Scientist: The target is an ATPase-like protein of the AAA superfamily, from Bifidobacterium: MESADQLFTSQYRGNLYENMVVVEIVKRYQALGREPKLFYWRDSNKKEIDLIIEKGGRPLYAVEVKSSSSFNPKSFEILEDLAPDFGLPVDNRFVVYGGDESFATSHGQVIGITDLGRLVG

The starting antibody Fv, numbered sequentially along each chain, is: VH: EVQLQQSGAELVKPGASVKLSCTSSGFTFTDYAMQWVKQRPEEGLEWIGRIVPRTGRTKYDPKFQGKATITVDTSSNTAYLQLNSLTSEDTALYYCTRPPVGGISPYSYWGQGTLVTVSA VL: DIQMTQSPASLSASVGETVTITCRASGNAGIFLSWFQQKQGKSPQLLVYSASYLLDGVPSRFSGSGSGTQYSLKINSLQPEDFGTYYCQHLYYGLFTFGGGTKLEIK

The predicted pose of the binder on its target:
Amino acid sequence: MESADQLFTSQYRGNLYENMVVVEIVKRYQALGREPKLFYWRDSNKKEIDLIIEKGGRPLYAVEVKSSSSFNPKSFEILEDLAPDFGLPVDNRFVVYGGDESFATSHGQVIGITDLGRLVG
Amino acid sequence: EVQLQQSGAELVKPGASVKLSCTSSGFTFTDYAMQWVKQRPEEGLEWIGRIVPRTGRTKYDPKFQGKATITVDTSSNTAYLQLNSLTSEDTALYYCTRPPVGGISPYSYWGQGTLVTVSA
Amino acid sequence: DIQMTQSPASLSASVGETVTITCRASGNAGIFLSWFQQKQGKSPQLLVYSASYLLDGVPSRFSGSGSGTQYSLKINSLQPEDFGTYYCQHLYYGLFTFGGGTKLEIK
Repeated sequence: MESADQLFTSQYRGNLYENMVVVEIVKRYQALGREPKLFYWRDSNKKEIDLIIEKGGRPLYAVEVKSSSSFNPKSFEILEDLAPDFGLPVDNRFVVYGGDESFATSHGQVIGITDLGRLVG
Repeated sequence: EVQLQQSGAELVKPGASVKLSCTSSGFTFTDYAMQWVKQRPEEGLEWIGRIVPRTGRTKYDPKFQGKATITVDTSSNTAYLQLNSLTSEDTALYYCTRPPVGGISPYSYWGQGTLVTVSA
Repeated sequence: DIQMTQSPASLSASVGETVTITCRASGNAGIFLSWFQQKQGKSPQLLVYSASYLLDGVPSRFSGSGSGTQYSLKINSLQPEDFGTYYCQHLYYGLFTFGGGTKLEIK
């Protein structure tokens, strides 16, 4: 059913992509014999960080996941507002997107799907 | 070394306003939320609020809404706490702090405290 | 808003005793709960972060535990330098909240 698959909103596609990214991160940790600790965070204004990766009892990385193959600089807005409460410097803020180029910005690191190993801390 | 250096003690009259400062060094100021905490004599610690230096966005404990205003000057790595319409209930020691909750570094950093005395 | 209820408010104990201080949140506080010690005339100092992790340099006689709405700080074999006031603090939905404090005095 071609129409049924395309009737799912971009929100459903985003959620599916987010799950795929989470699974891939878990696999990379497990290949090193480690079990990652992963959380999401929501504040009182219903703003959310999609994924927080923990190490040693504390947040290590804050990650936003976008399904678009084009990077949008506004994707860091949530991280800029919320990551400082976790004491996460710019180098520990990540946007994972659907493209295949990875690069640093003044707001954090942009990670394509092939570079998820950079999220293993 | 990480340091939070606070401005000196204040003696002020009821109804006035005061603006306290907290200057940071030894860490990237814009990466961490800066918080203000009130401690009245023989009372516990009360969280006032925090600011995200890079965006200027704030959050406050509801009982300090309208009483406190937190701002920053990122060019001088300084956070400010302004207290308005002072009463005797505002007489307290005020700390700035970068607390550990949610931090990569688990260490908590506190300023030395600024005493504000509201005297009729 | 989450309220933190810390108990007891004060506690008298002798050197060598074991004491437990509790902090109860009105809602799920998660793991982002810290314990501070404040000695008279000094700024608060961190002991325990993320509910159960000891800050480097804190003696092993201190331990934190708990999750959800119930958290504890246990001090085994009290030493003279352990007397002071203890506070819990948590981060919940972008808000930080302190417990009311526990004054630990020598008996």

Where does it sit?

Colleague: The heavy chain covers the target's stretch from Asp81 to Pro89, while the light chain meets target Trp41 to Ser44 and Gly56 to Arg58. Every structure and outcome here is computed, with no experimental measurement behind it.

Scientist: The first trial is heavy G103I, in CDR-H3. That glycine forms a backbone hydrogen bond with target Phe86. What happens?

Colleague: It is predicted to bind far worse, with no reliable pose. A branched side chain probably cannot fit where the backbones approach so closely.

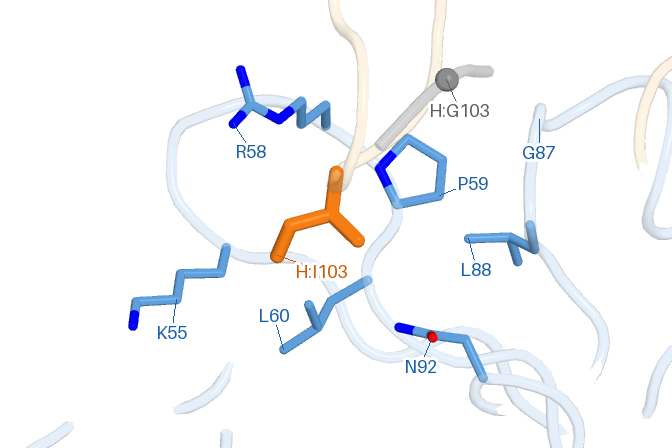
Heavy G103I near target Arg58, Pro59 and Gly87, with the old side chain gray, the new one orange and target residues blue. Each close-up shows one of several predicted models, with close polar atoms joined by dashes; the text follows the consensus of the predictions, so the two can differ.

Scientist: What about heavy G102A with light G94Q? Heavy Gly102 bonds to the backbone of target Phe86 and Gly87, and light Gly94 grazes target Trp41 and Asp43.

Colleague: The pair comes out far behind in the prediction, and its placement is uncertain. Either glycine may provide necessary room or flexibility.

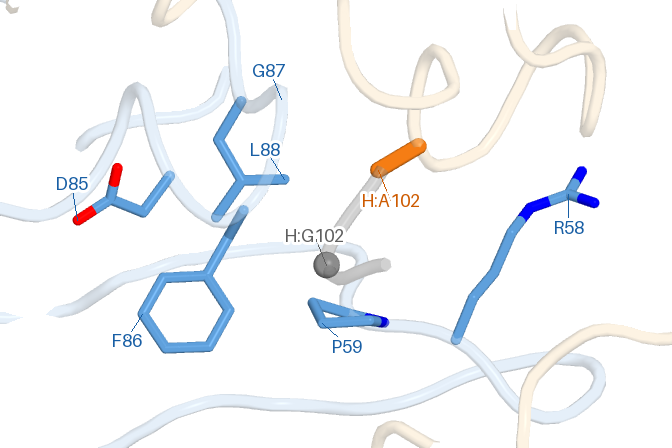
Heavy G102A beside target Phe86 and Gly87.

Scientist: And heavy I104D? This CDR-H3 isoleucine only brushes target Pro59 and Phe86.

Colleague: That is expected to enhance affinity, and it becomes the incumbent. The backbones of heavy Asp104 and Gly103 now hydrogen-bond to target Arg58, while some earlier bonds go, including heavy Gly103's to target Phe86. A negative charge plausibly suits the arginine's surroundings, although no salt bridge appears.

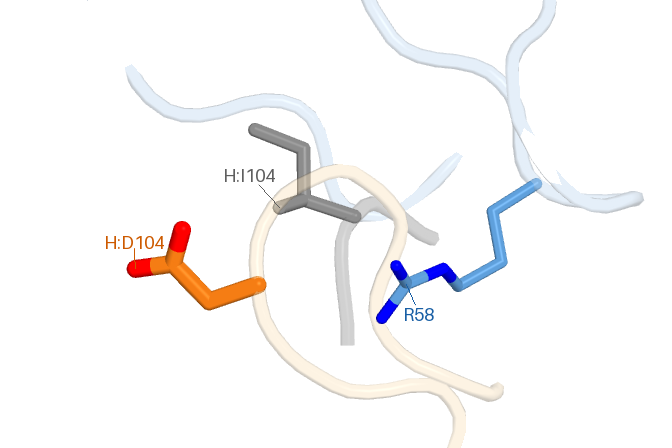
Heavy I104D with target Arg58.

Scientist: Next, heavy A33R with heavy P99I. The CDR-H1 alanine rests on target Pro84 and Asp85, bonding to the former's backbone, and the proline lightly touches both.

Colleague: This is predicted to bind much worse than the incumbent, without a dependable pose. Crowding around target Pro84 is likely, though either replacement could be responsible.

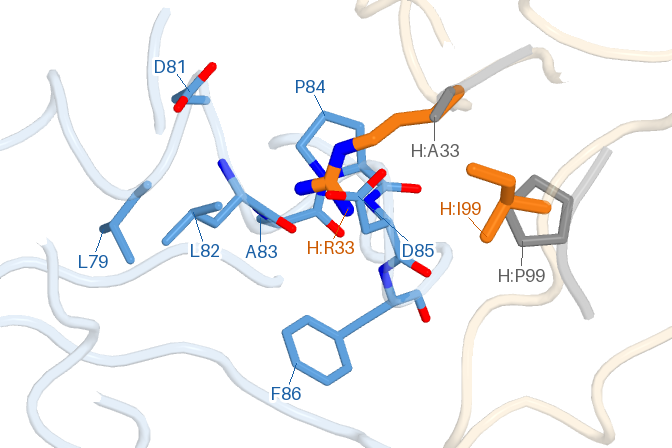
Heavy A33R and P99I around target Pro84 and Asp85.

Scientist: Light Tyr53, in CDR-L2, lies against target Gly56 and Gly57 and hydrogen-bonds to target Lys37. How does Y53R fare?

Colleague: It is expected to reduce affinity sharply, and no convincing complex emerges. Arginine gives up a flat ring suited to covering glycines, and may be repelled by the lysine.

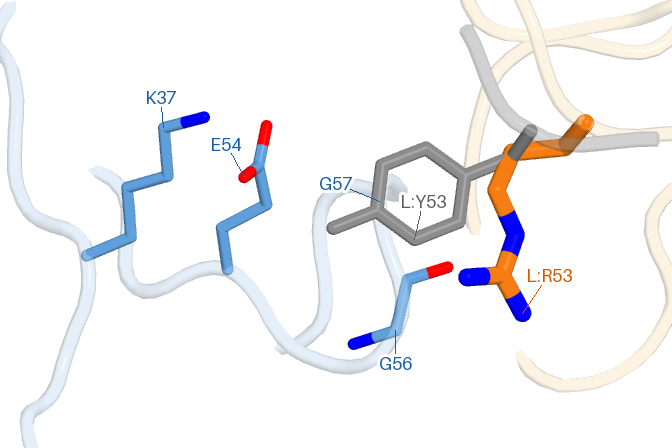
Light Y53R near target Lys37, Gly56 and Gly57.

Scientist: What of heavy K59N with heavy V101N? The lysine now skims target Asp43 and Leu82, and the valine skims target Arg58, Phe86 and Gly87.

Colleague: The prediction is essentially unchanged, so the incumbent stays. Heavy Asn59 makes no lasting contact, heavy Asn101 remains peripheral, and heavy Arg57 regains a salt bridge to target Asp81. Neither original side chain seems to contribute much.

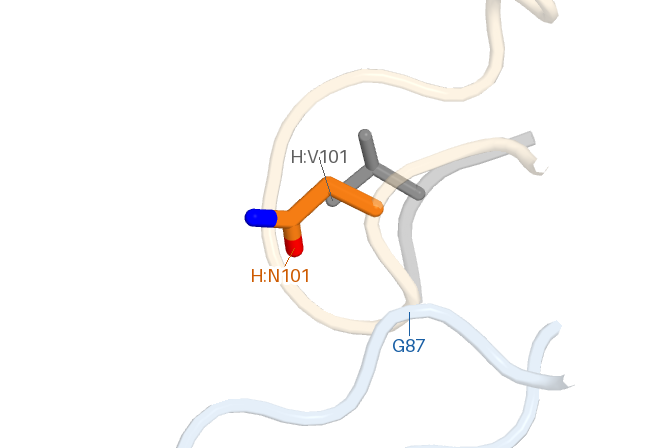
Heavy V101N beside target Gly87.

Scientist: Now take heavy Y32L, light I31V and light Y93E. Heavy Tyr32 contacts target Gly87, light Ile31 contacts target Phe39, and light Tyr93 lies along target Trp41 to Asp43.

Colleague: Together they come out behind in the prediction. The leucine and valine keep those contacts, the leucine adding target Leu88, while the glutamate shifts to target Ser44. Its charge may be unwelcome near target Asp43, but the three effects cannot be separated.

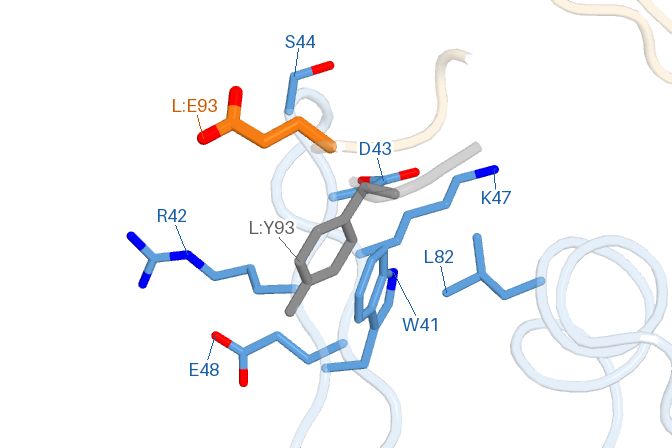
Light Y93E near target Trp41, Arg42, Asp43 and Ser44.

Scientist: Heavy Arg50, in CDR-H2, forms a salt bridge with target Asp85 and a hydrogen bond to the backbone of target Asp81. What does R50H do?

Colleague: It is predicted to bind far worse, leaving the pose unresolved. Histidine is shorter and mostly neutral, so it probably sustains neither interaction.

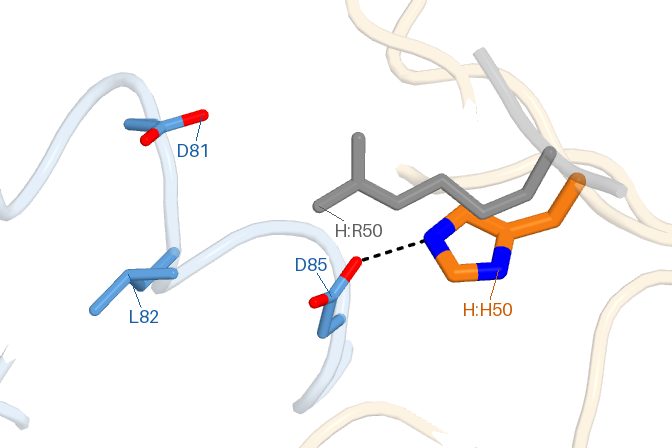
Heavy R50H with target Asp81 and Asp85.

Scientist: And heavy D104N, where the aspartate's backbone bonds to target Arg58?

Colleague: That is expected to reduce affinity. Asparagine only grazes target Arg58 and Leu60, and light-chain packing on target Phe39 and Phe86 loosens. Aspartate outperforms both isoleucine and its own neutral lookalike, which suggests that the charge matters.

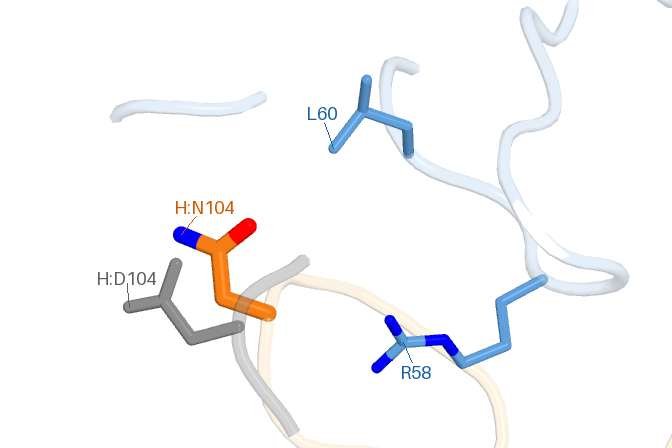
Heavy D104N near target Arg58 and Leu60.

Scientist: How about light Y93G? Besides its packing, this CDR-L3 tyrosine hydrogen-bonds to the backbone of target Arg42.

Colleague: It comes out about level in the prediction and is not kept. Glycine makes backbone hydrogen bonds with target Ser44, and light Ile31 reaches target Pro59, though heavy Asp104 loses its bond to target Arg58. The new contacts may compensate for the missing ring.

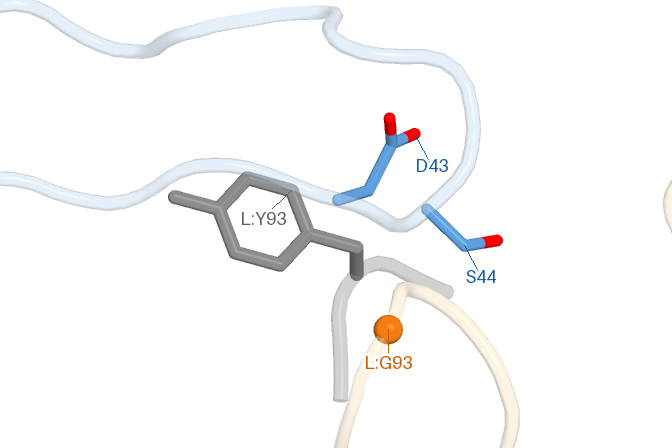
Light Y93G beside target Asp43 and Ser44.

Scientist: Then heavy R54Y with heavy R57M, both in CDR-H2? The first arginine pairs with target Glu80 and bonds to the backbone of target Ser106, while the second has little contact with target Asp81.

Colleague: This is predicted to bind worse. Tyrosine rests on target Glu80 and methionine on target Asp81, but the salt bridge and hydrogen bond disappear. This acidic helix probably prefers some positive charge opposite it.

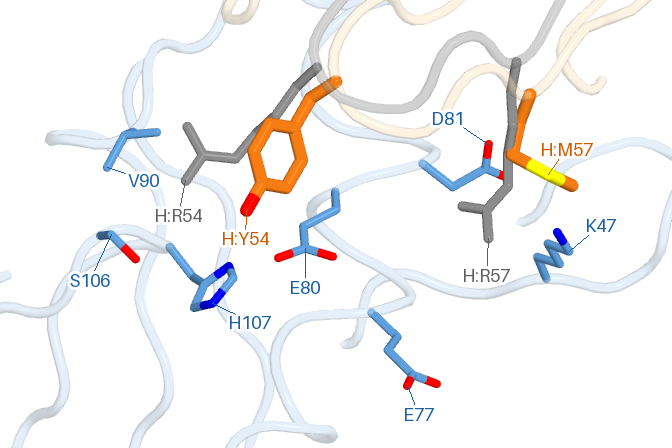
Heavy R54Y and R57M facing target Glu80 and Asp81.

Scientist: Consider heavy V101I, light L91F and light F96W. Heavy Val101 hardly engages the target, light Leu91 contacts target Trp41, Asp85 and Phe86, and light Phe96 contacts target Asp85.

Colleague: The set comes out ahead in the prediction and becomes the incumbent. Heavy Ile101 reaches target Pro59, light Phe91 keeps the leucine's partners, and light Trp96 has no persistent contact. Heavy Arg57 also pairs with target Asp81. Fuller hydrophobic packing may explain the gain, but no single replacement can be credited.

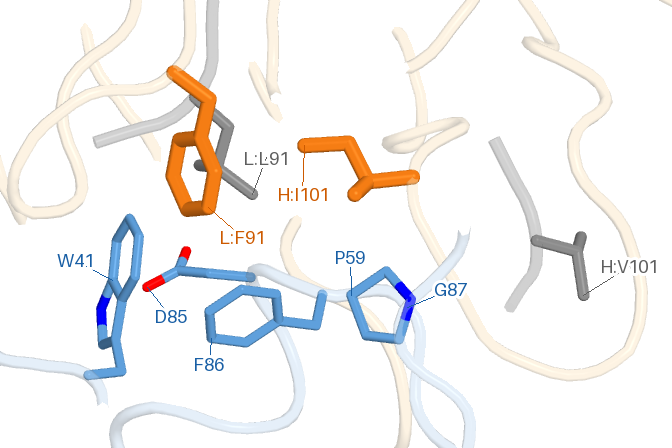
Light L91F and heavy V101I near target Trp41, Pro59 and Phe86.

Scientist: What about light Y49I with light Y92I? The first, a framework tyrosine, leans on target Arg58, and the second just touches target Trp41.

Colleague: They are expected to reduce affinity. Both isoleucines retain those contacts, but light Ser50 stops packing on target Gly57, and light Tyr93 on target Arg42. Other contacts form, so the cause is unclear.

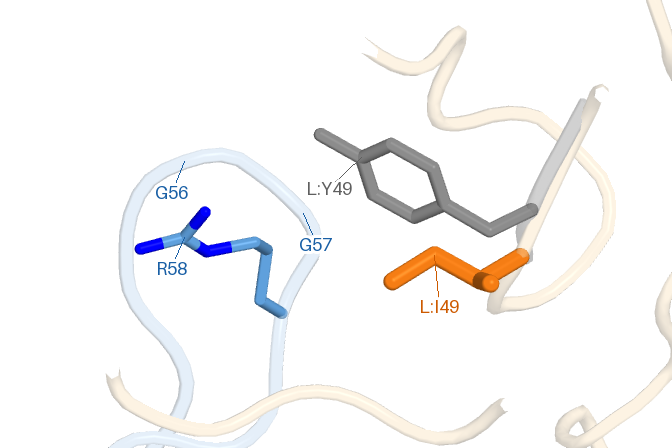
Light Y49I near target Gly57 and Arg58.

Scientist: In CDR-H3, heavy Ile101 sits on target Pro59 and heavy Pro106 on target Arg58. What follows from I101W with P106V?

Colleague: The pair is predicted to bind better and takes over as the incumbent. Tryptophan spans target Arg58, Pro59, Asp85 and Phe86, valine stays on target Arg58, and heavy Pro99 settles against target Asp85, though heavy Arg57's salt bridge goes. The broad ring plausibly fills spare space, but the valine may contribute too.

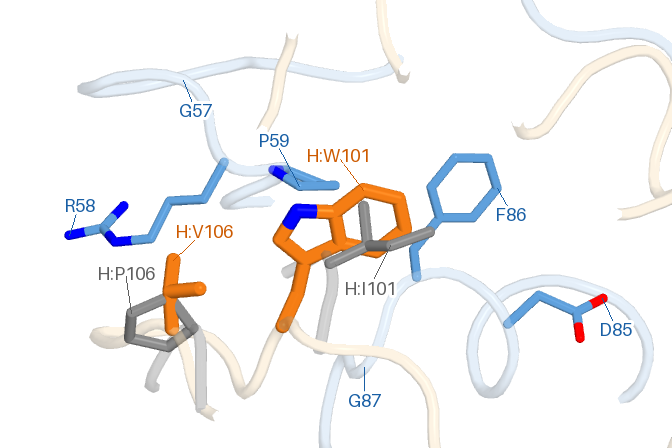
Heavy I101W and P106V with target Arg58, Pro59, Asp85 and Phe86.

Scientist: And heavy V52W, P99Y and S105E together? The valine contacts target Pro84, the proline contacts target Asp85, and the serine brushes target Arg58.

Colleague: They come out far behind in the prediction, with no trustworthy pose. Two large rings may overcrowd the target's helix, although the glutamate cannot be ruled out.

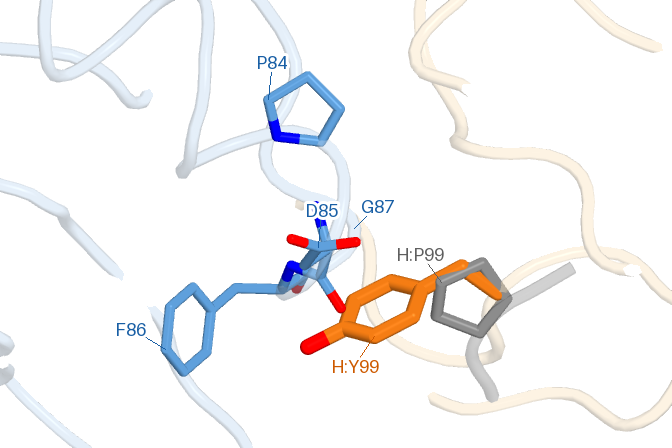
Heavy P99Y near target Pro84 and Asp85.

Scientist: Which design is best overall?

Colleague: The one carrying heavy V101W, I104D and P106V with light L91F and F96W. It has a confidently modelled interface and is predicted to bind far better than the start: VH: EVQLQQSGAELVKPGASVKLSCTSSGFTFTDYAMQWVKQRPEEGLEWIGRIVPRTGRTKYDPKFQGKATITVDTSSNTAYLQLNSLTSEDTALYYCTRPPWGGDSVYSYWGQGTLVTVSA VL: DIQMTQSPASLSASVGETVTITCRASGNAGIFLSWFQQKQGKSPQLLVYSASYLLDGVPSRFSGSGSGTQYSLKINSLQPEDFGTYYCQHFYYGLWTFGGGTKLEIK

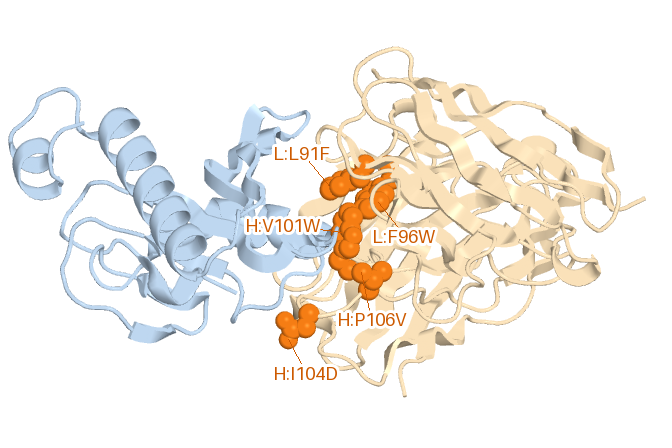
The final complex, with the target pale blue, the binder pale orange and the changed side chains as orange spheres.

Scientist: So what does this target want from a binder?

Colleague: The predictions favor arginine at heavy 50 for target Asp85, aspartate at heavy 104 near target Arg58, glycine at heavy 103, and tyrosine at light 53 over target Gly56 and Gly57. With less certainty, because these changed in groups, they favor aromatics at heavy 101 and light 91 around target Phe86, and positive charge in CDR-H2 facing target Glu80 and Asp81. Light 93 can do without its ring. They argue against neutralizing heavy 50 or 104, putting arginine at light 53, or adding bulk at heavy 103, and more tentatively against enlarging heavy 33, 52, 99 or 102, where the fit against target Pro84 to Gly87 looks tight.